# A helical minibinder at a phenylalanine loop of a C51 peptidase domain

A phenylalanine, set in a loop just after two lysines, marked the binding site on the target, a bacterial Peptidase C51 domain-containing protein. The binder was a 63-residue helical miniprotein.

Target sequence: MAFAEAEKEKGVREIPGAENEPRVLEYLAATSNLSQSVASKDETPWCSAFVNWCVKQAGYDGTDHALARSWLDWGQAIETPRRGCIVVFQREKKFGHVGFFIEETEIEIKVLGGNQQNKETLLYEVSEKSYAKSDWLGYRMPA

Starting binder: GAAERQELRAFYYMEYMEDLEMYAEANGISGDPEEYAKLKAEYDAEFEEVWAEKDAKLIEKEQ

Computed backbone of the complex, before any changes:
């Protein structure tokens, strides 16, 4: 359900410069911990907002919070991931990241998520991207 | 503007402090004031460098 909503959004991308992608602003509006003026800029971190938006589209409550780590207290923790479960990471420079689990290898986890940088354009988008398992913090499913 | 950047700074700092608390607890540092203070100083120093870079990019986009 939430994963299917996320798949429909693949390719949504921030706009370079001063303009803001309206769809990214819709994701940010799915949270409430940041002011309206900050939530009106697509430079604001939006991975958790994206997951909140997808979960709400699927009929569940999210965390209502822009922090990726807010998902570590959401729903129920699971040890064995399933396609479409929520996965949280600690990224470089101590920032968190959150998205939907797709699949894993021995050393990586592939994630459908927002605010993931395209290596060619350097713009942040909804895409599939792999992360090191060593950065993993948790898997979550609806309670 | 400057007000929005200050709000984002507070948000990013919150991410740093969340990581600090998780790391300190996982490594048995939470109950050691001297080690905790050293760890926090390292986190704060790194944050200042990272924020300066982000702040500069935000200012550039505002122009």
């Amino acid at each position: 359900m939430a994963f299917a909503e996320a798949e429909k959004e693949k390719g949504v991308r921030e706009i370079p410069g001063a303009e803001n992608e309206p769809r990214v602003l819709e994701y940010l509006a799915a949270t409430s911990n940041l002011s309206q003026s900050v939530a009106s800029k697509d430079e604001t971190p939006w991975c958790s907002a994206f997951v909140n938006w997808c979960v709400k589209q699927a009929g569940y409550d999210g965390t209502d919070h822009a922090l990726a780590r807010s998902w570590l207290d959401w729903g129920q923790a699971i040890e064995t991931p399933r396609r479409g479960c929520i996965v949280v990471f600690q990224r470089e420079k101590k920032f968190g990241h959150v998205g939907f689990f797709i699949e894993e290898t021995e050393i990586e986890i592939k994630v459908l998520g927002g605010n993931q940088q395209n290596k060619e354009t350097l713009l942040y988008e909804v895409s599939e991207k792999s992360y090191a398992k060593s950065d993993w913090l948790g898997y979550r499913m609806p309670a | 503007g400057a007000a929005e950047r200050q709000e984002l700074r507070a948000f990013y700092y919150m991410e740093y402090m969340e990581d600090l608390e998780m790391y300190a607890e996982a490594n048995g540092i939470s109950g050691d004031p001297e080690e905790y203070a050293k760890l926090k100083a390292e986190y704060d120093a790194e944050f200042e460098e990272v924020w300066a870079e982000k702040d500069a990019k935000l200012i550039e986009k505002e122009q």

All structures and effects described here were computed from predicted interfaces rather than measured.

The binder's first helix ran from target S37 and V38, past P45, L67 and the phenylalanine, F95, to R69 and L72. Its second helix met target K93, K94, F95 and E43. Each step modified the reference, meaning the best design so far, and was compared with it.

## Step 1: E to R at position 46

For the variant with E to R at position 46, predicted binding was weaker than the starting design's. Binder E46, on the second helix, had formed a salt bridge with target K94, whereas arginine merely lay against K93. A positive charge probably suited these lysines poorly, and E46 stayed.

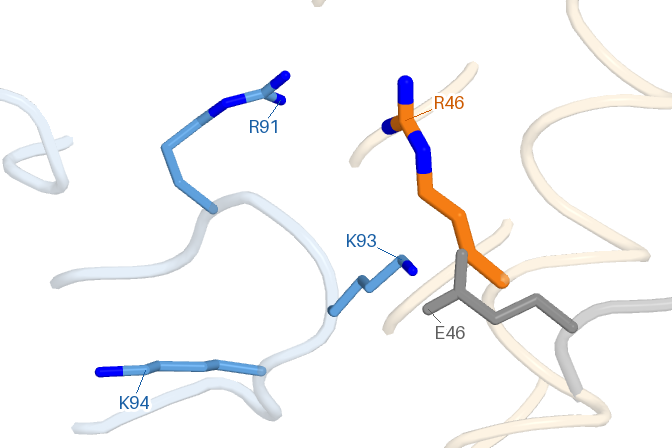
E to R at position 46 near target R91, K93 and K94, with the old side chain gray, the new one orange and target residues blue. Here and below, any dashes link polar atoms that lie close in one sampled model; the discussion ignores those that don't recur across predictions.

## Step 2: K to I at position 54, L to M at position 58

The modelled complex bearing K to I at position 54 and L to M at position 58 was about as tight as the reference. Isoleucine preserved the second helix's contact with target F95, while methionine gave up only a glancing touch on target E43. Neither was kept.

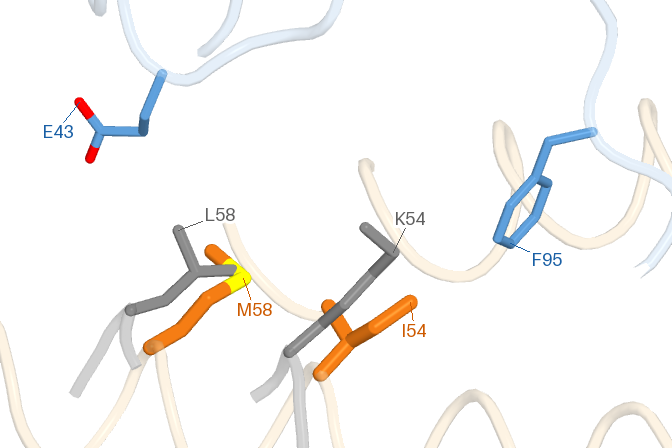
K to I at position 54 and L to M at position 58, with target E43 and F95.

## Step 3: L to Y at position 8, Y to H at position 43

L to Y at position 8 with Y to H at position 43 was expected to weaken binding greatly. Binder L8 had rested against target V38 and T44, and binder Y43 against target K94. The variant could not be placed reliably, so crowding by the larger ring at position 8 remained only a possibility.

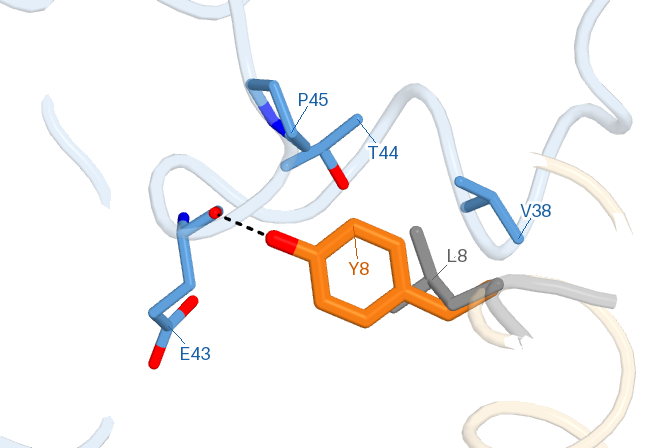
L to Y at position 8, with target V38, E43, T44 and P45.

## Step 4: E to D at position 7, Y to L at position 16

E to D at position 7 and Y to L at position 16 sent predicted binding far below the reference. On the first helix, E7 had hydrogen-bonded to target S35, and Y16 to the backbone of target K93. Aspartate has less reach and leucine lacks a hydroxyl, but without a dependable structure neither explanation could be checked.

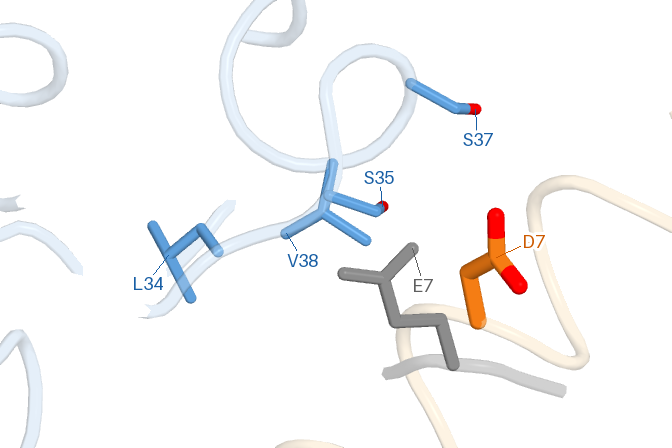
E to D at position 7, with target L34, S35, S37 and V38.

## Step 5: E to R at position 7, K to Y at position 61

When E to R at position 7 and K to Y at position 61 were applied, predicted binding persisted almost unchanged. The binder shifted, and its R7 formed a salt bridge with target E43, formerly the partner of binder K61, while Y61 met target L122. These gains may have offset the lost hydrogen bonds to target S35. The reference stood.

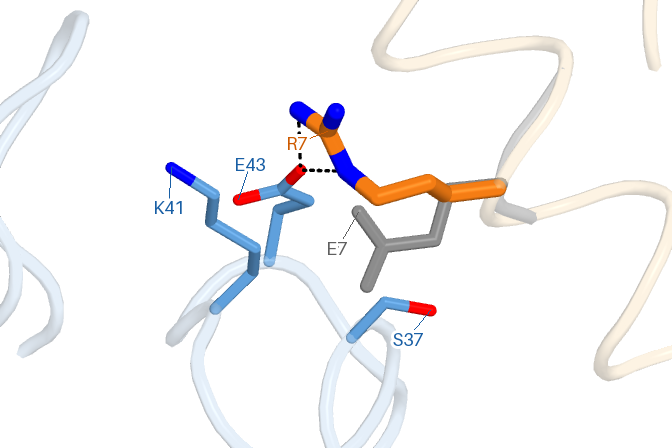
E to R at position 7, with target S37, K41 and E43 and the old binder laid onto the new pose.

## Step 6: E to W at position 7

Once E to W at position 7 was introduced, computed binding weakened. Tryptophan lay against target L34 and V38 but lost glutamate's hydrogen bonds to S35. Nonpolar contact apparently did not repay that loss, and E7 remained.

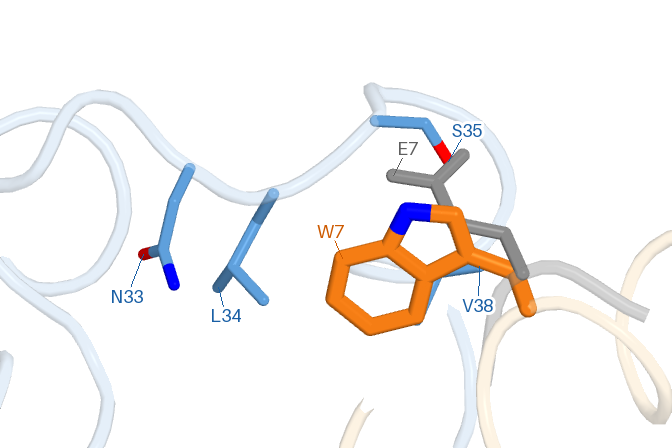
E to W at position 7, with target N33, L34, S35 and V38.

## Step 7: K to R at position 61

For K to R at position 61, expected binding was on par with the reference. Near the binder's end, arginine kept the salt bridge with target E43 and added a hydrogen bond to the backbone of target G17. The extra bond brought no evident benefit, and lysine was retained.

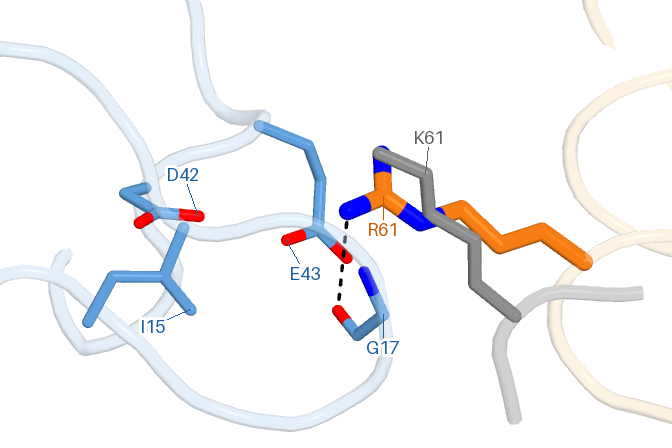
K to R at position 61, with target I15, G17, D42 and E43.

## Step 8: Y to F at position 16, D to K at position 19

The complex bearing Y to F at position 16 and D to K at position 19 was predicted to be far looser. Binder D19 had formed a salt bridge with target R69 and touched K94, so lysine may have been repelled. Position 16 also lost its hydroxyl, however, and no credible arrangement emerged to separate the effects.

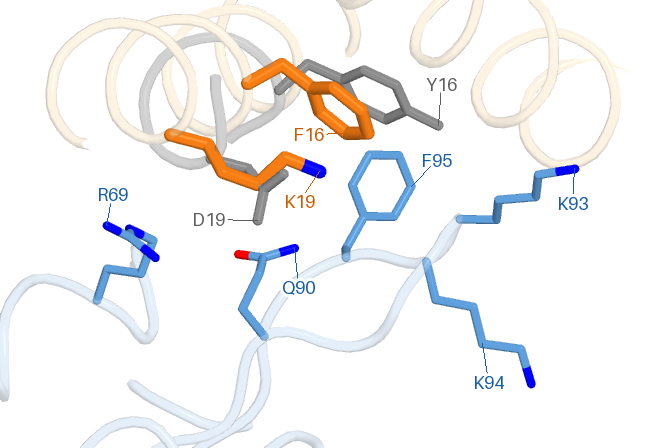
D to K at position 19 and Y to F at position 16, with target R69, Q90, K93, K94 and F95.

## Step 9: V to E at position 50

V to E at position 50 was expected to improve binding, and the variant became the reference. Like valine, this second-helix glutamate touched target K93 and F95, but its charge plausibly suited the lysine-rich loop better. Binder K54 also gained a salt bridge with target E92, while binder Y16 lost contact with target K93.

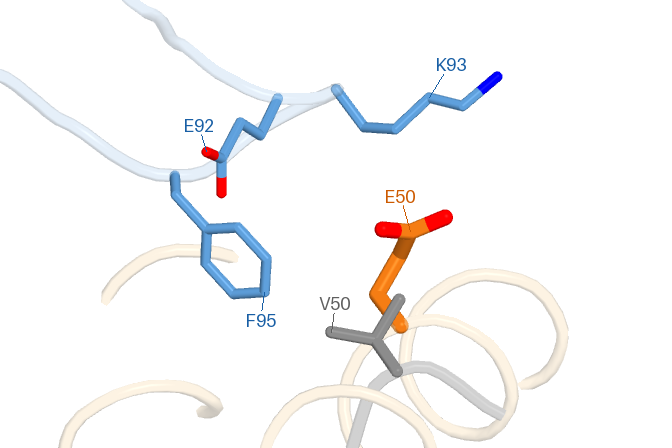
V to E at position 50, with target E92, K93 and F95.

## Step 10: Y to W at position 16

Y to W at position 16 brought predicted binding down from the new reference. Tryptophan kept tyrosine's contacts with target K94 and F95 and reached K93 as well. The contacts did not explain the decline, and tyrosine stayed.

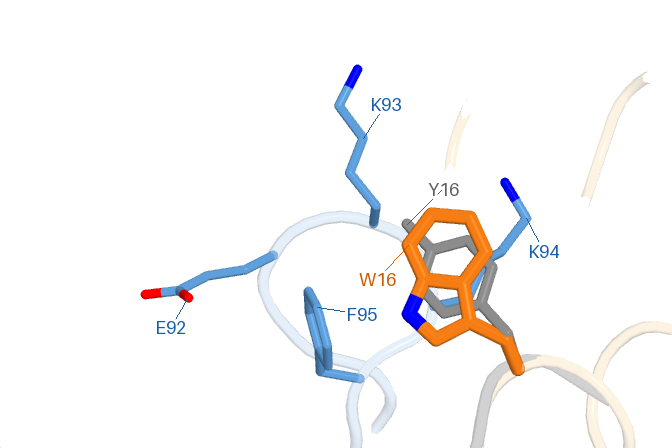
Y to W at position 16, with target E92, K93, K94 and F95.

## Step 11: E to Q at position 4, E to G at position 50

When E to Q at position 4 and E to G at position 50 were applied, computed binding weakened sharply and the binder's placement became uncertain. Binder E4 had hydrogen-bonded to target S37, which glutamine could in principle still do. Glycine removed the side chain facing target K93 and F95 and may have destabilized the helix, though neither substitution was tested alone.

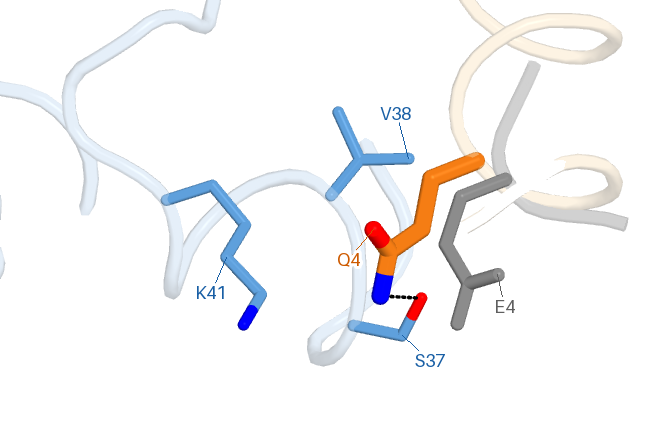
E to Q at position 4, with target S37, V38 and K41.

## Step 12: F to L at position 11, Y to E at position 16

With F to L at position 11 and Y to E at position 16 introduced, predicted binding fell steeply. Binder F11 had nestled among target L34, P45, A66 and L67, a patch that leucine only grazed. Binder E16 gained a salt bridge with target K94 but left F95, and the binder shifted. A new charge pair seemingly could not replace the aromatic packing.

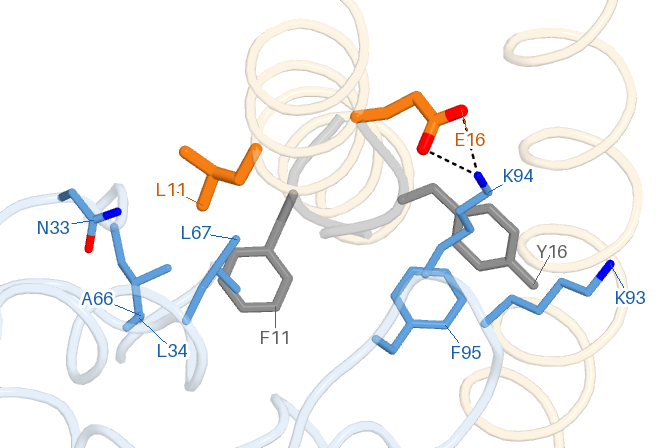
F to L at position 11 and Y to E at position 16, with target N33, L34, A66, L67, K93, K94 and F95.

## Step 13: E to Y at position 7, Y to Q at position 16

For E to Y at position 7 with Y to Q at position 16, expected binding was far weaker than the reference's. The pair removed the carboxylate bonded to target S35 and the ring lying against target K94 and F95. Either loss could have mattered, but the model was too uncertain to show new contacts.

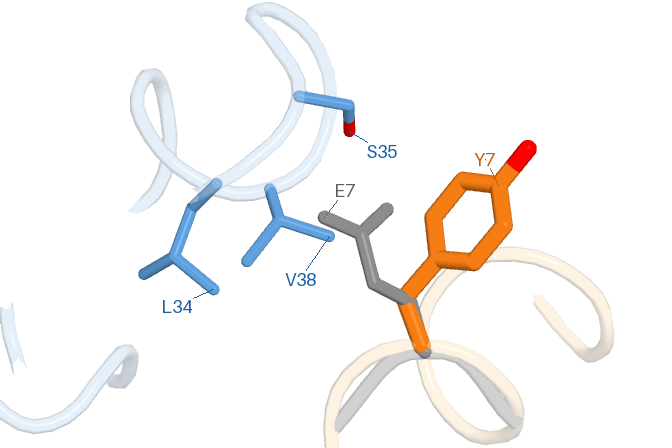
E to Y at position 7, with target L34, S35 and V38 and the variant laid onto the earlier design's pose.

## Step 14: M to Q at position 14, E to W at position 18

The complex bearing M to Q at position 14 and E to W at position 18 was predicted to be tighter, and both were carried forward. On the first helix, glutamine kept methionine's contact with target L67, while tryptophan covered target L67, R69 and S70, a surface glutamate had only brushed. Binder E15 moved its hydrogen bond from the target backbone at G96 to A68 and paired with R69. Any of these changes might have contributed.

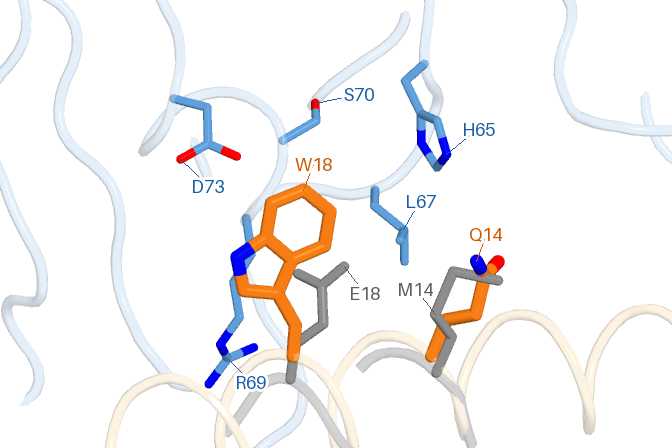
E to W at position 18 and M to Q at position 14, with target H65, L67, R69, S70 and D73.

## Step 15: E to D at position 50, K to R at position 54

E to D at position 50 with K to R at position 54 was expected to weaken binding greatly. Both residues kept their charges and partners, and binder D50 even gained a salt bridge with target K93. Binder F47 lost contact with target F95, but the contacts gave no clear reason for so large a decline.

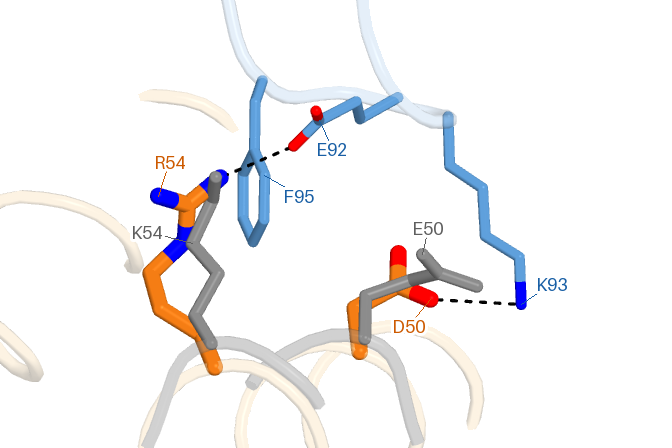
E to D at position 50 and K to R at position 54, with target E92, K93 and F95.

## Step 16: W to E at position 18, D to A at position 19

W to E at position 18 and D to A at position 19 raised predicted binding, giving a new reference. The restored glutamate touched only target R69, and alanine stayed against target K94 while giving up aspartate's salt bridge with R69. Binder E15 returned to the backbone of target G96. These changes, mostly losses, did not readily explain the gain, but they suggested that the tryptophan and that bridge were dispensable.

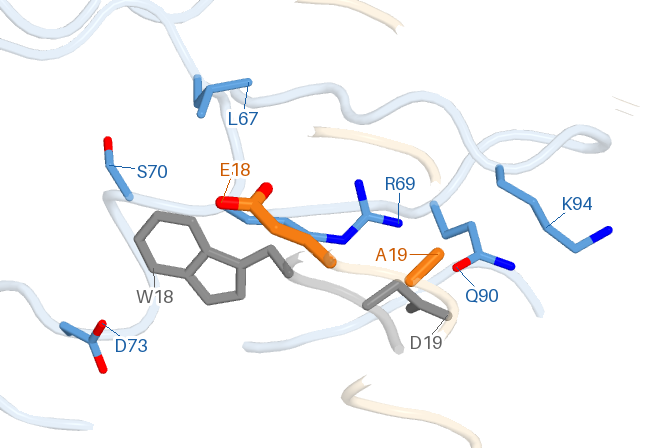
W to E at position 18 and D to A at position 19, with target L67, R69, S70, D73, Q90 and K94.

## Step 17: E to L at position 46

When E to L at position 46 was applied, modelled binding weakened greatly. Leucine still touched target K94 but could not form the salt bridge. Together with the earlier arginine result, this pointed to a need for negative charge here.

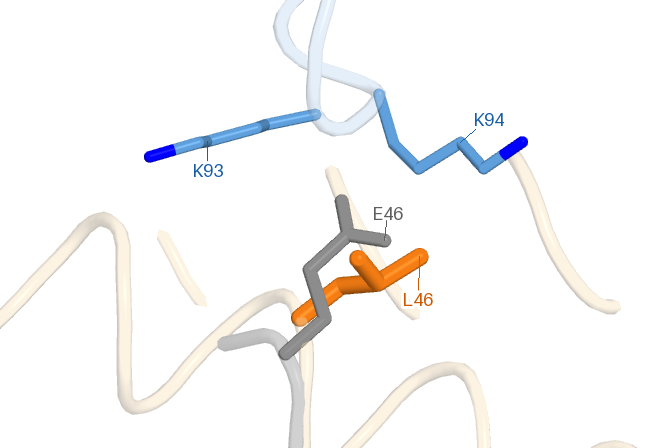
E to L at position 46, with target K93 and K94.

## Step 18: Y to N at position 12

Once Y to N at position 12 was introduced, predicted binding dropped far below the reference, and no trustworthy complex was obtained. On the first helix, Y12 had spanned target P45 and F95. The small, polar asparagine probably could not cover those two rings.

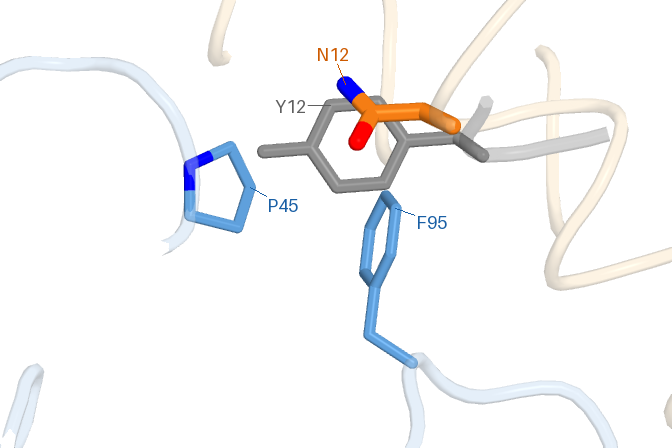
Y to N at position 12, with target P45 and F95.

## Step 19: E to L at position 15

For E to L at position 15, expected binding was far weaker than the reference's. Leucine kept contact with target L67 and F95 and added P45, but lost the hydrogen bond to the G96 backbone. The binder shifted, and its E4 and E7 lost hydrogen bonds to target S37 and the S35 backbone, respectively. Glutamate had probably helped hold the first helix in register.

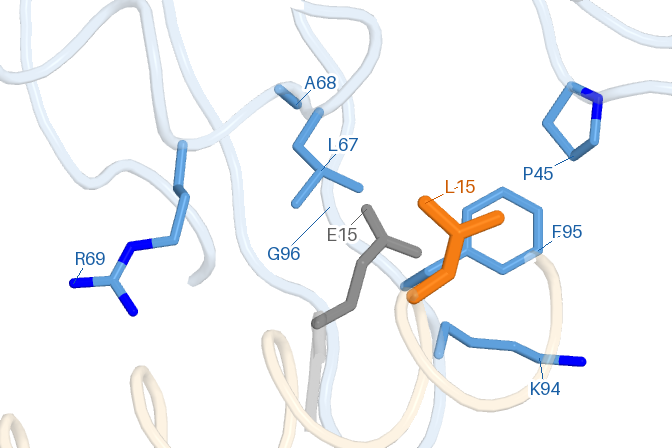
E to L at position 15, with target P45, L67, A68, R69, K94, F95 and G96.

## The resulting design

The best design was the reference from step 16. It carried M to Q at position 14, D to A at position 19 and V to E at position 50. Its interface was confidently modelled, and its predicted binding was far better than the starting design's.

Final binder: GAAERQELRAFYYQEYMEALEMYAEANGISGDPEEYAKLKAEYDAEFEEEWAEKDAKLIEKEQ

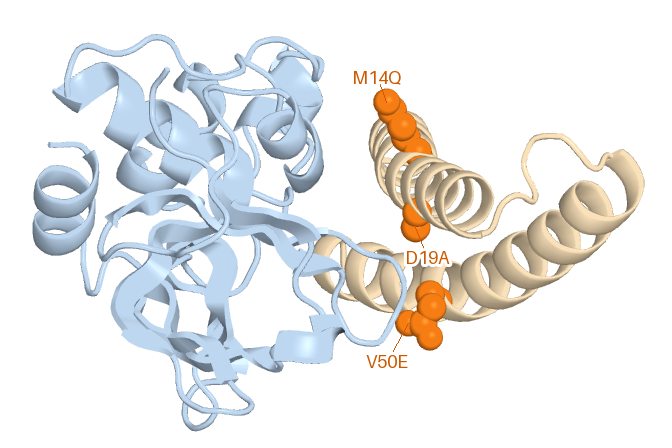
The whole final complex, with the target pale blue, the binder pale orange and side chains that differ from the start as orange spheres.

## What the predictions favored

The predictions favored an aromatic core on the binder's first helix: F11 against target P45, A66 and L67, Y12 across P45 and F95, and Y16 against K94 and F95. Every variant that shrank these side chains fared far worse, although only Y12 was shrunk alone, and enlarging Y16 to tryptophan also hurt. Amid these rings, binder position 15 preferred a glutamate able to hydrogen-bond to the target backbone.

On the second helix, the models favored glutamates at positions 46 and 50, facing target K94 and K93. Binder Q14 and A19 belonged to the best combination, though neither was isolated. Binder position 7 seemed to benefit from a polar partner, while positions 58 and 61 tolerated the substitutions tried.

The predictions argued against removing the charge at binder position 46 and against trading the hydrogen bonds at positions 7 and 15 for nonpolar bulk. They also advised caution with seemingly conservative pairs, such as aspartate at position 50 with arginine at 54, where an added salt bridge accompanied much weaker computed binding.